# Editing a minibinder against a bacterial GNAT family protein

The target was a bacterial GNAT family protein.

Target sequence: MKTHIILNLEGTYYLSEVLPHDKPSYLEHFKEKQIYDQTLNIPFPYTEANADWWINYVTESTLKIGKPIHWAIRNSDGKLIGGIGLNDFEIGKSYKTELGYWLAKPFWNKGIMTNAVKAVTDLGLNEYGLIRITAHVFDFNIGSAKVLEKAGYSLEGILRKNYQKDGKIFDGKLYAIVKE

Starting binder sequence: MEKTREEKFFEYLLRWADSIMNDMSLEEVRKMENAYDLIDKILEELRKFAKSLGLDKYFKKVEKEMEKKIEEQMKEFLKERGVDPEKVMKKRR

Computed backbone of the complex, before any changes:
Amino acid sequence: MKTHIILNLEGTYYLSEVLPHDKPSYLEHFKEKQIYDQTLNIPFPYTEANADWWINYVTESTLKIGKPIHWAIRNSDGKLIGGIGLNDFEIGKSYKTELGYWLAKPFWNKGIMTNAVKAVTDLGLNEYGLIRITAHVFDFNIGSAKVLEKAGYSLEGILRKNYQKDGKIFDGKLYAIVKE
Amino acid sequence: MEKTREEKFFEYLLRWADSIMNDMSLEEVRKMENAYDLIDKILEELRKFAKSLGLDKYFKKVEKEMEKKIEEQMKEFLKERGVDPEKVMKKRR
């Protein structure tokens, strides 16, 4: 019995661990510049070396921690359509981490990311021993802010001129959820 | 009783091998003439990935055991899809 699927989401979507054969999906989806524009850490243009680095990084995190902390968001045919993950932490020692996520553009506005954020948040707070999870959003990224608010995150502050992309400087929003 | 990094990697590779098999369509499975062609392709991909993580010496040490487990996965995969393993898992080419 295999149990690599972390969570079924509403509909036929689910989370599972990232695998090396996901590489073509990363290369395809990250051709969409809007994903780069709305995220902090995804390079553009996205290269095979970038995908190789990411897959190795995620695998190393799983081996170090003993449990996955980055997941593929998958449609019903098992193809990777997005990603969600927690920054590195030590289970049993660390009490906080940061959440990051992205979704391929054809799948936006379907509630998929909200469900994924809720699932990973629940796992982090209730199984991985975290008390606090943060997320950073560019001030112009209204969709991501709504995802976090719907998932129960609270705005903790405006990070004035905290980010630079393509020669422009942006404010950020700091969201957090805290287990009481 | 915690598993070592190498033991966790071994299990990870088996999950990856299984995922590769499950990505095949039923038509691809029914057209299969020699399952060892796919098994060899899987092992080569696992070997390349092991090298990228600095685990190539470990992979060499366990490669025979890995192949045996992948063969068992292939047999179960084929049976679940109505293919008799004896028809496609006779010998390497």

All structures and changes in binding described here were computed, not measured.

## Arg15Pro

Scored against the target, the Arg15Pro design showed a large loss in predicted affinity. Arg15, in the binder's first helix, had formed a salt bridge with target Glu17, whereas the variant could not be placed reliably. Proline removed the charge and, lacking a backbone amide hydrogen, probably disrupted the helix.

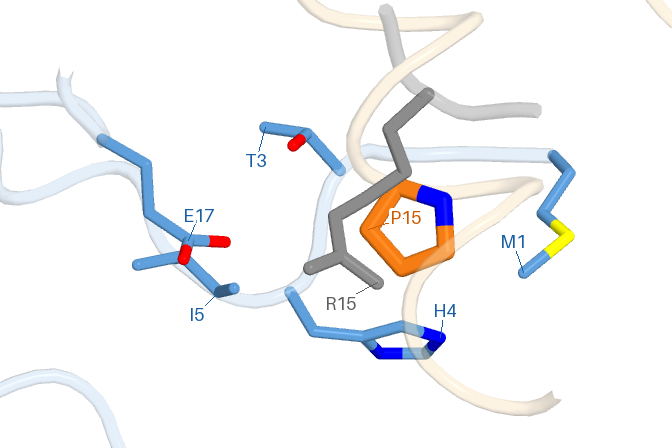
Arg15Pro, with the old side chain gray, the new one orange, and target Met1, Thr3, His4, Ile5 and Glu17 blue. Throughout, dashed lines are the polar contacts of just the one model drawn; only those that persist from model to model count as bonds in the text.

## Ser19Leu and Asp23Asn

Modeled together, Ser19Leu and Asp23Asn appeared to impair binding severely. In helix 1, Ser19 had grazed target Leu19, and the new leucine rested against target Thr3 and Leu19. Asn23 brushed target Tyr14 and Gly78, where aspartate had no lasting partner. The added contacts did not explain the loss.

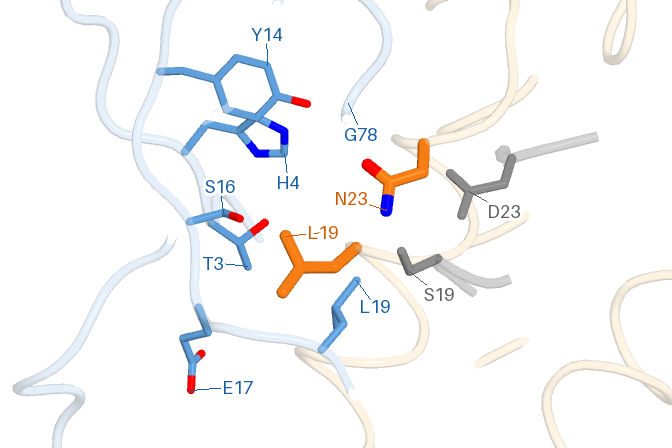
Ser19Leu and Asp23Asn near target Thr3, Tyr14, Leu19 and Gly78.

## Lys8His and Phe49Leu

Incorporating Lys8His and Phe49Leu was predicted to reduce affinity. His8 in helix 1 kept lysine's contact with target Gly66 and added packing and a backbone hydrogen bond at target Leu63. In helix 3, Phe49 had spanned target Pro20 and Thr59, but leucine reached only Pro20. The smaller side chain may have cost more than histidine offered, though neither edit was isolated.

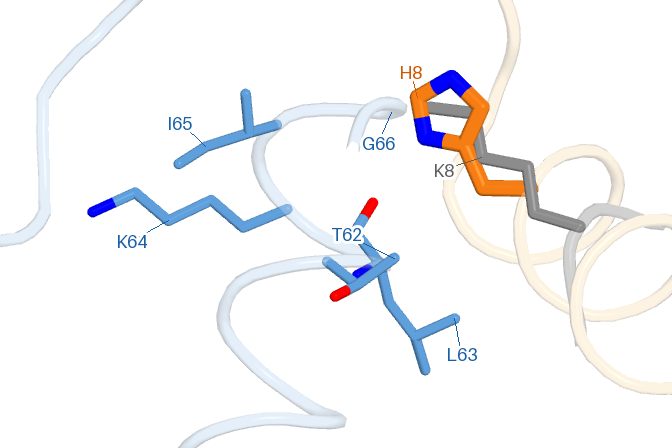
Lys8His beside target Thr62 through Gly66.

## Arg15His

Predicted binding with Arg15His worsened. The salt bridge to target Glu17 disappeared with nothing in its place, and binder Tyr12 also lost touch with Glu17. Shorter and mostly uncharged, histidine was probably a poor partner for the carboxylate.

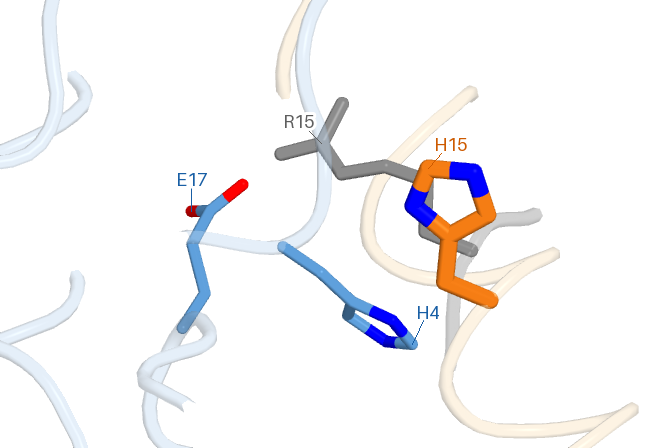
Arg15His with target His4 and Glu17.

## Ser52Asn

Ser52Asn came out ahead of the parent sequence in the prediction and was carried forward. Neither side chain at this helix 3 position engaged the target consistently, and binder Tyr12 lost its contact with target Glu17, so the contacts left the gain unexplained.

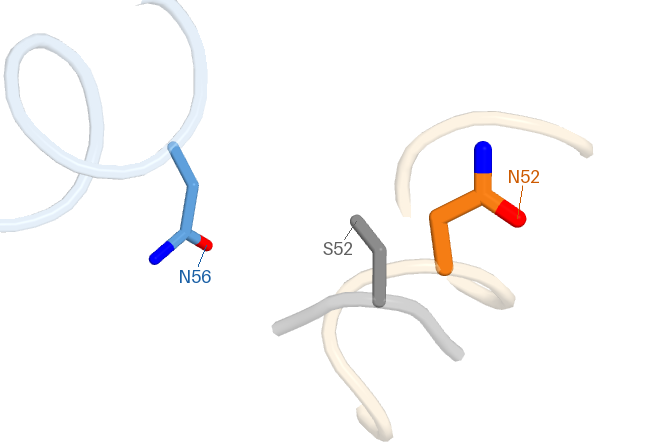
Ser52Asn near target Asn56.

## Lys8Arg and Tyr12Phe

Versus the parent sequence, the design with Lys8Arg and Tyr12Phe was predicted to be the stronger binder, and both edits were kept. Lys8 had touched target Gly66 and hydrogen-bonded to the backbone of target Lys64. Arginine, whose guanidinium can serve several acceptors, preserved both and added packing and a backbone hydrogen bond at target Leu63.

Tyr12 had lain against target Thr62 and Leu63, while Phe12 settled among target Glu17, Leu19, Pro20 and Thr59, a largely nonpolar patch that may suit a ring without a hydroxyl. Among other shifts, binder Trp16 gained a hydrogen bond to target His21, and binder Asp18 lost one to target Thr3. Neither edit could be credited alone.

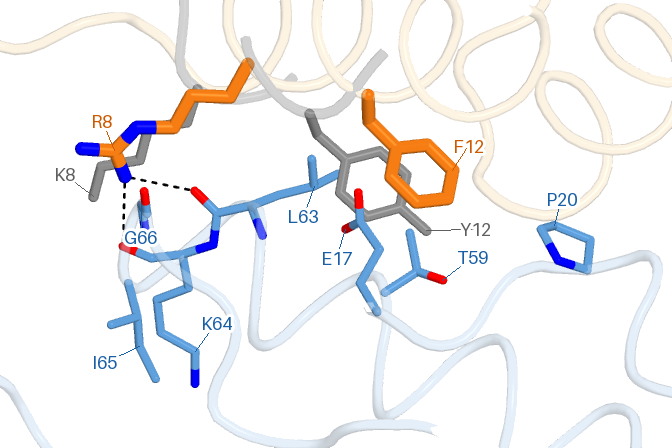
Lys8Arg and Tyr12Phe with target Glu17, Pro20, Thr59, Leu63, Lys64 and Gly66.

## Asp23Ser and Arg47Lys

Scored against the target, Asp23Ser with Arg47Lys gave essentially no change in predicted affinity, and the parent sequence stayed. Serine gave up aspartate's glancing contacts with target His21, Asp77 and Gly78. Position 47, in helix 3, had no stable target partner before or after.

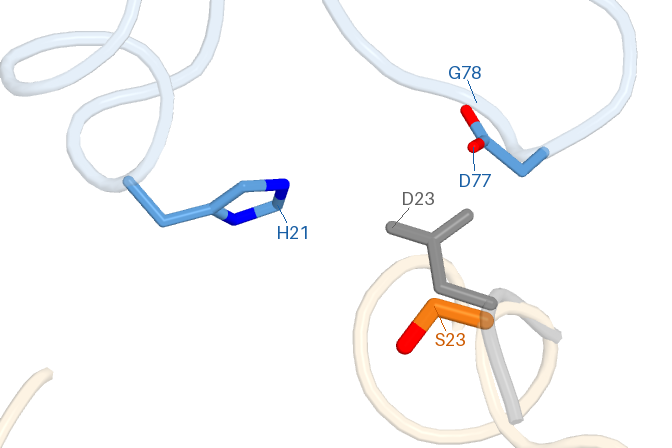
Asp23Ser near target His21, Asp77 and Gly78.

## Leu53Val

When modeled, Leu53Val appeared to impair binding. Leu53 in helix 3 had leaned on target Asn56 and Glu60, which the shorter valine failed to hold. Binder Phe12 and Phe49 also lost contact with target Pro20 and Ile55, respectively, suggesting that leucine's reach helped seat both rings.

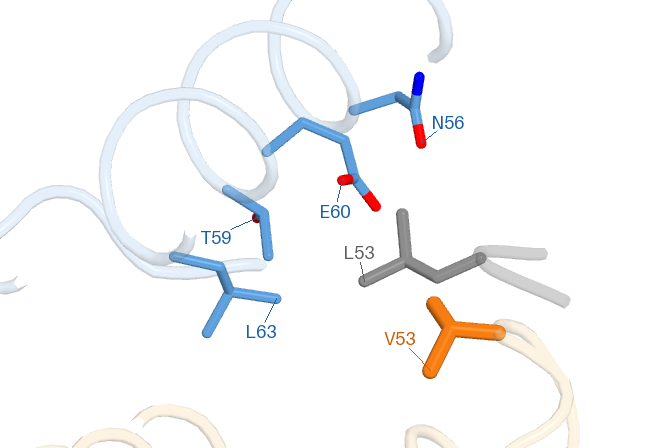
Leu53Val with target Asn56, Thr59, Glu60 and Leu63.

## Asp23Ser

Incorporating Asp23Ser alone was predicted to reduce affinity. The light contacts with target His21, Asp77 and Gly78 vanished again, and binder Asn22 left target Met1. The same losses had been tolerated alongside Arg47Lys, so the contacts did not account for the difference.

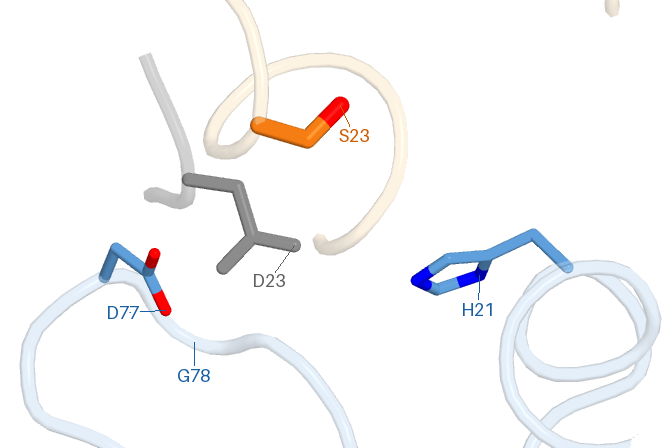
Asp23Ser with target His21, Asp77 and Gly78.

## Phe9Arg

Computed binding with Phe9Arg worsened sharply. Phe9 in helix 1 had packed against target Leu63, and with arginine no dependable binding arrangement emerged. A charged group probably could not replace the ring on that hydrophobic side chain.

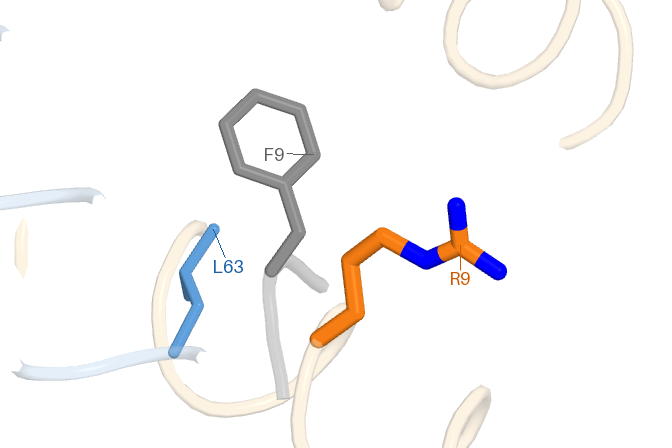
Phe9Arg, overlaid on the parent sequence's pose, beside target Leu63.

## Phe12Glu

Phe12Glu came out far behind the parent sequence in the prediction. The ring had contacted target Glu17, Leu19, Pro20 and Thr59, while the variant's placement was uncertain. Glutamate would likely have buried a charge against nonpolar groups and been repelled by target Glu17.

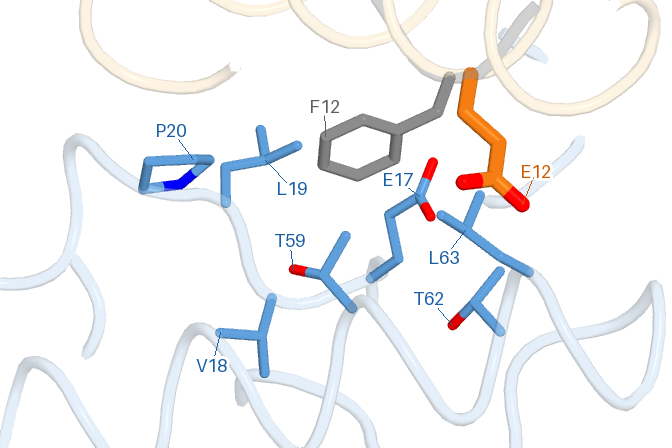
Phe12Glu, overlaid on the parent sequence's pose, among target Glu17, Leu19, Pro20 and Thr59.

## Phe49Trp

Versus the parent sequence, Phe49Trp was expected to be much the weaker binder. Phenylalanine had covered target Pro20, Ile55 and Thr59, but tryptophan retained only Pro20, as leucine had earlier. The site seemed to select for shape, with the indole perhaps too bulky to fit.

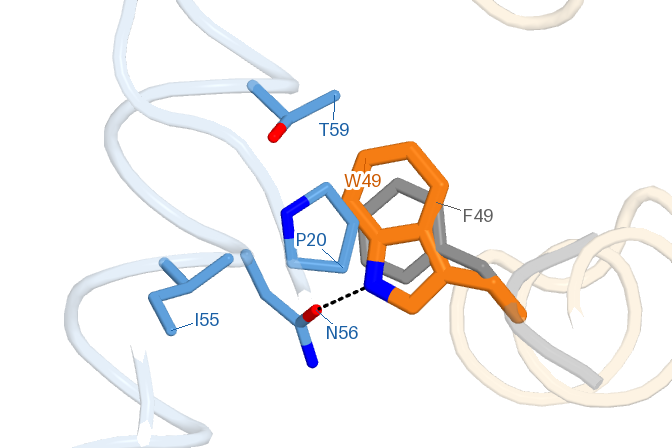
Phe49Trp with target Pro20, Ile55, Asn56 and Thr59.

## Leu46Gln

Scored against the target, Leu46Gln showed a gain in predicted affinity and joined the parent sequence. Neither residue at this helix 3 position maintained contact with the target. An effect within the binder was possible, but the contacts supplied no explanation.

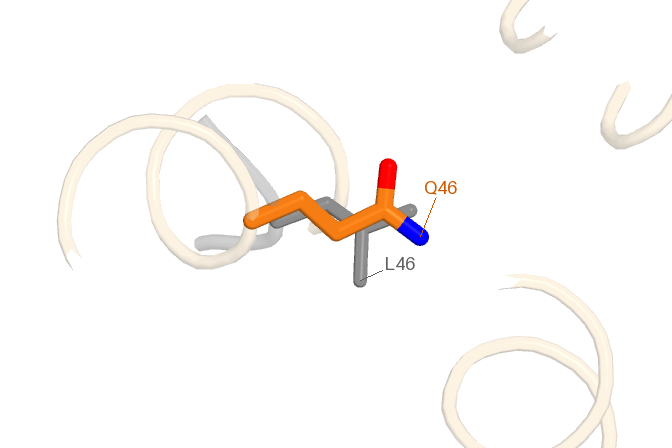
Leu46Gln, with no target residue close enough to be drawn.

## Arg5Tyr

As modeled, Arg5Tyr appeared to leave binding about the same, and it was not kept. Tyrosine, early in helix 1, retained arginine's contact with target Leu63 and traded the salt bridge to target Glu60 for packing against target Lys64. The new contact may have offset the lost ion pair.

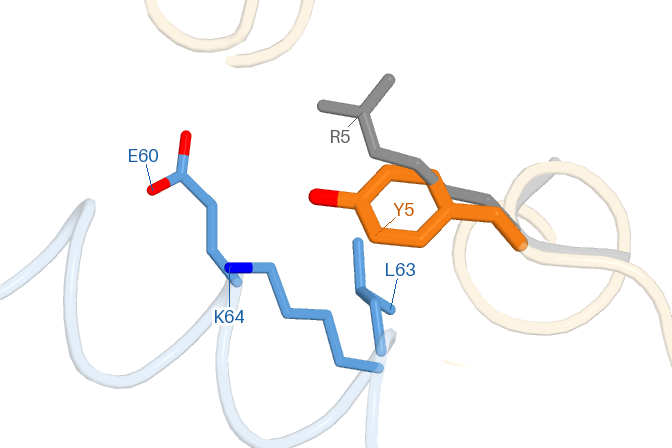
Arg5Tyr with target Glu60, Leu63 and Lys64.

## Gln73Arg

Incorporating Gln73Arg was not predicted to alter affinity appreciably, and the parent sequence stood. Gln73 in helix 4 had only skimmed target Met1, and arginine found no regular partner, consistent with a peripheral position.

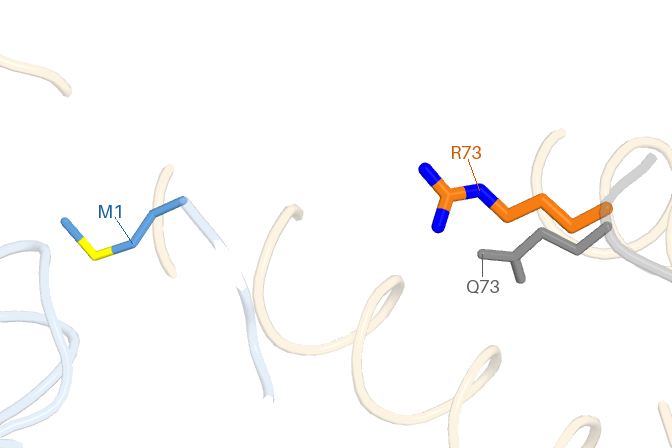
Gln73Arg near target Met1.

## Leu14Met

Predicted binding with Leu14Met held, and the edit was not adopted. A faint contact between this helix 1 position and target Met1 disappeared. As with Gln73Arg, binder Arg15 and Asp18 parted from target His4 and Met1, respectively, suggesting that these contacts contributed little.

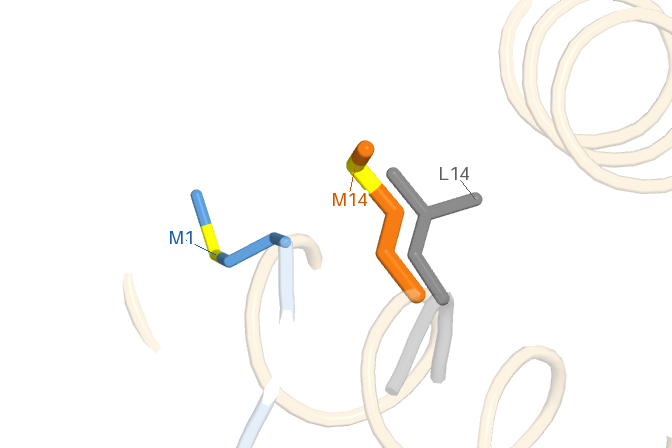
Leu14Met near target Met1.

## Arg15His and Asn52Tyr

The design with Arg15His and Asn52Tyr was predicted to fall far behind the parent sequence. His15 touched target Leu19 but lost arginine's packing against target Thr3 and His4 and its salt bridge to target Glu17. Tyr52 lay against target Asp52 and Asn56, where asparagine had only brushed Asn56. The lost salt bridge probably contributed, given the earlier Arg15His result, while tyrosine's share remained unknown.

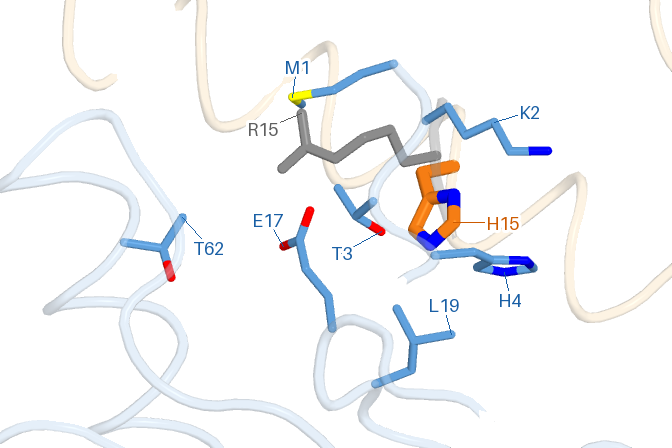
Arg15His with target Thr3, His4, Glu17 and Leu19.

## Arg5Asn and Asn52Leu

Versus the parent sequence, Arg5Asn with Asn52Leu gave a far weaker predicted binder. Asn5 still touched target Leu63 but lost the salt bridge to target Glu60, without tyrosine's added packing. Leu52 grazed target Asp52 as well as Asn56. Either edit, or both, could have been responsible.

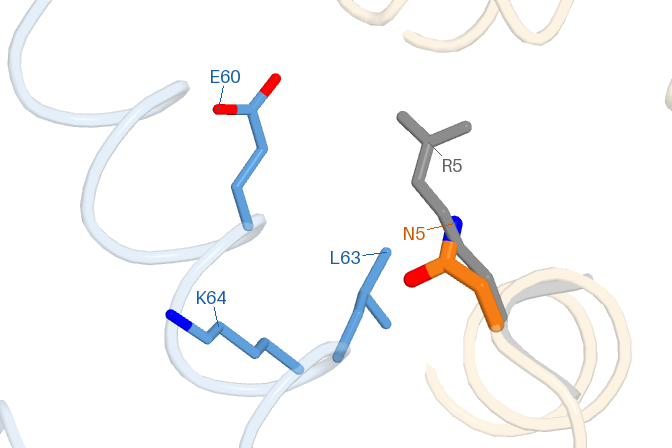
Arg5Asn with target Glu60, Leu63 and Lys64.

## The resulting design

The best design carried Lys8Arg, Tyr12Phe, Leu46Gln and Ser52Asn. It was predicted to bind far better than the starting sequence, with a confidently modeled interface.

Final binder sequence: MEKTREERFFEFLLRWADSIMNDMSLEEVRKMENAYDLIDKILEEQRKFAKNLGLDKYFKKVEKEMEKKIEEQMKEFLKERGVDPEKVMKKRR

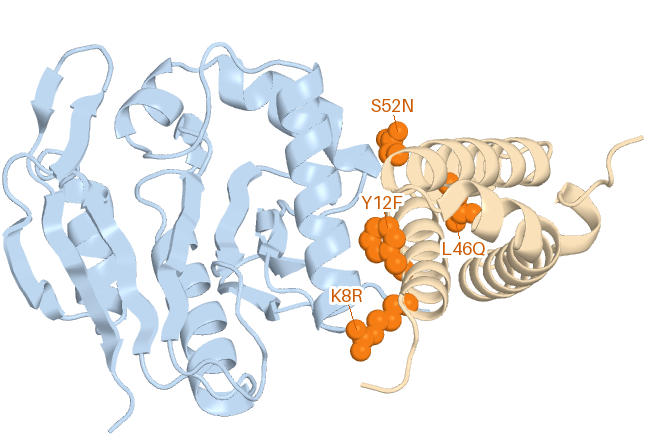
The final complex, with the target pale blue, the binder pale orange, and side chains that differ from the start as orange spheres.

## What the predictions favored

Binder helices 1 and 3 carried the interface. At its center, the predictions favored well-fitted hydrophobic side chains: Phe9 on target Leu63, Phe12 and Trp16 on target Leu19 and Pro20, Phe49 across target Pro20, Ile55 and Thr59, and Leu53 against target Asn56 and Glu60.

Around these, they favored long hydrogen-bond donors, with Arg15 paired to target Glu17 and Arg8, introduced together with Phe12, reaching the target backbone at Leu63 and Lys64. Binder position 5 accepted either arginine's salt bridge or tyrosine's packing. Polar Gln46 and Asn52 helped for reasons the contacts did not reveal.

The predictions argued against charges replacing the binder's rings at 9 and 12, proline or histidine at 15, a bulkier ring at 49, a shorter side chain at 53, and Asp23Ser on its own.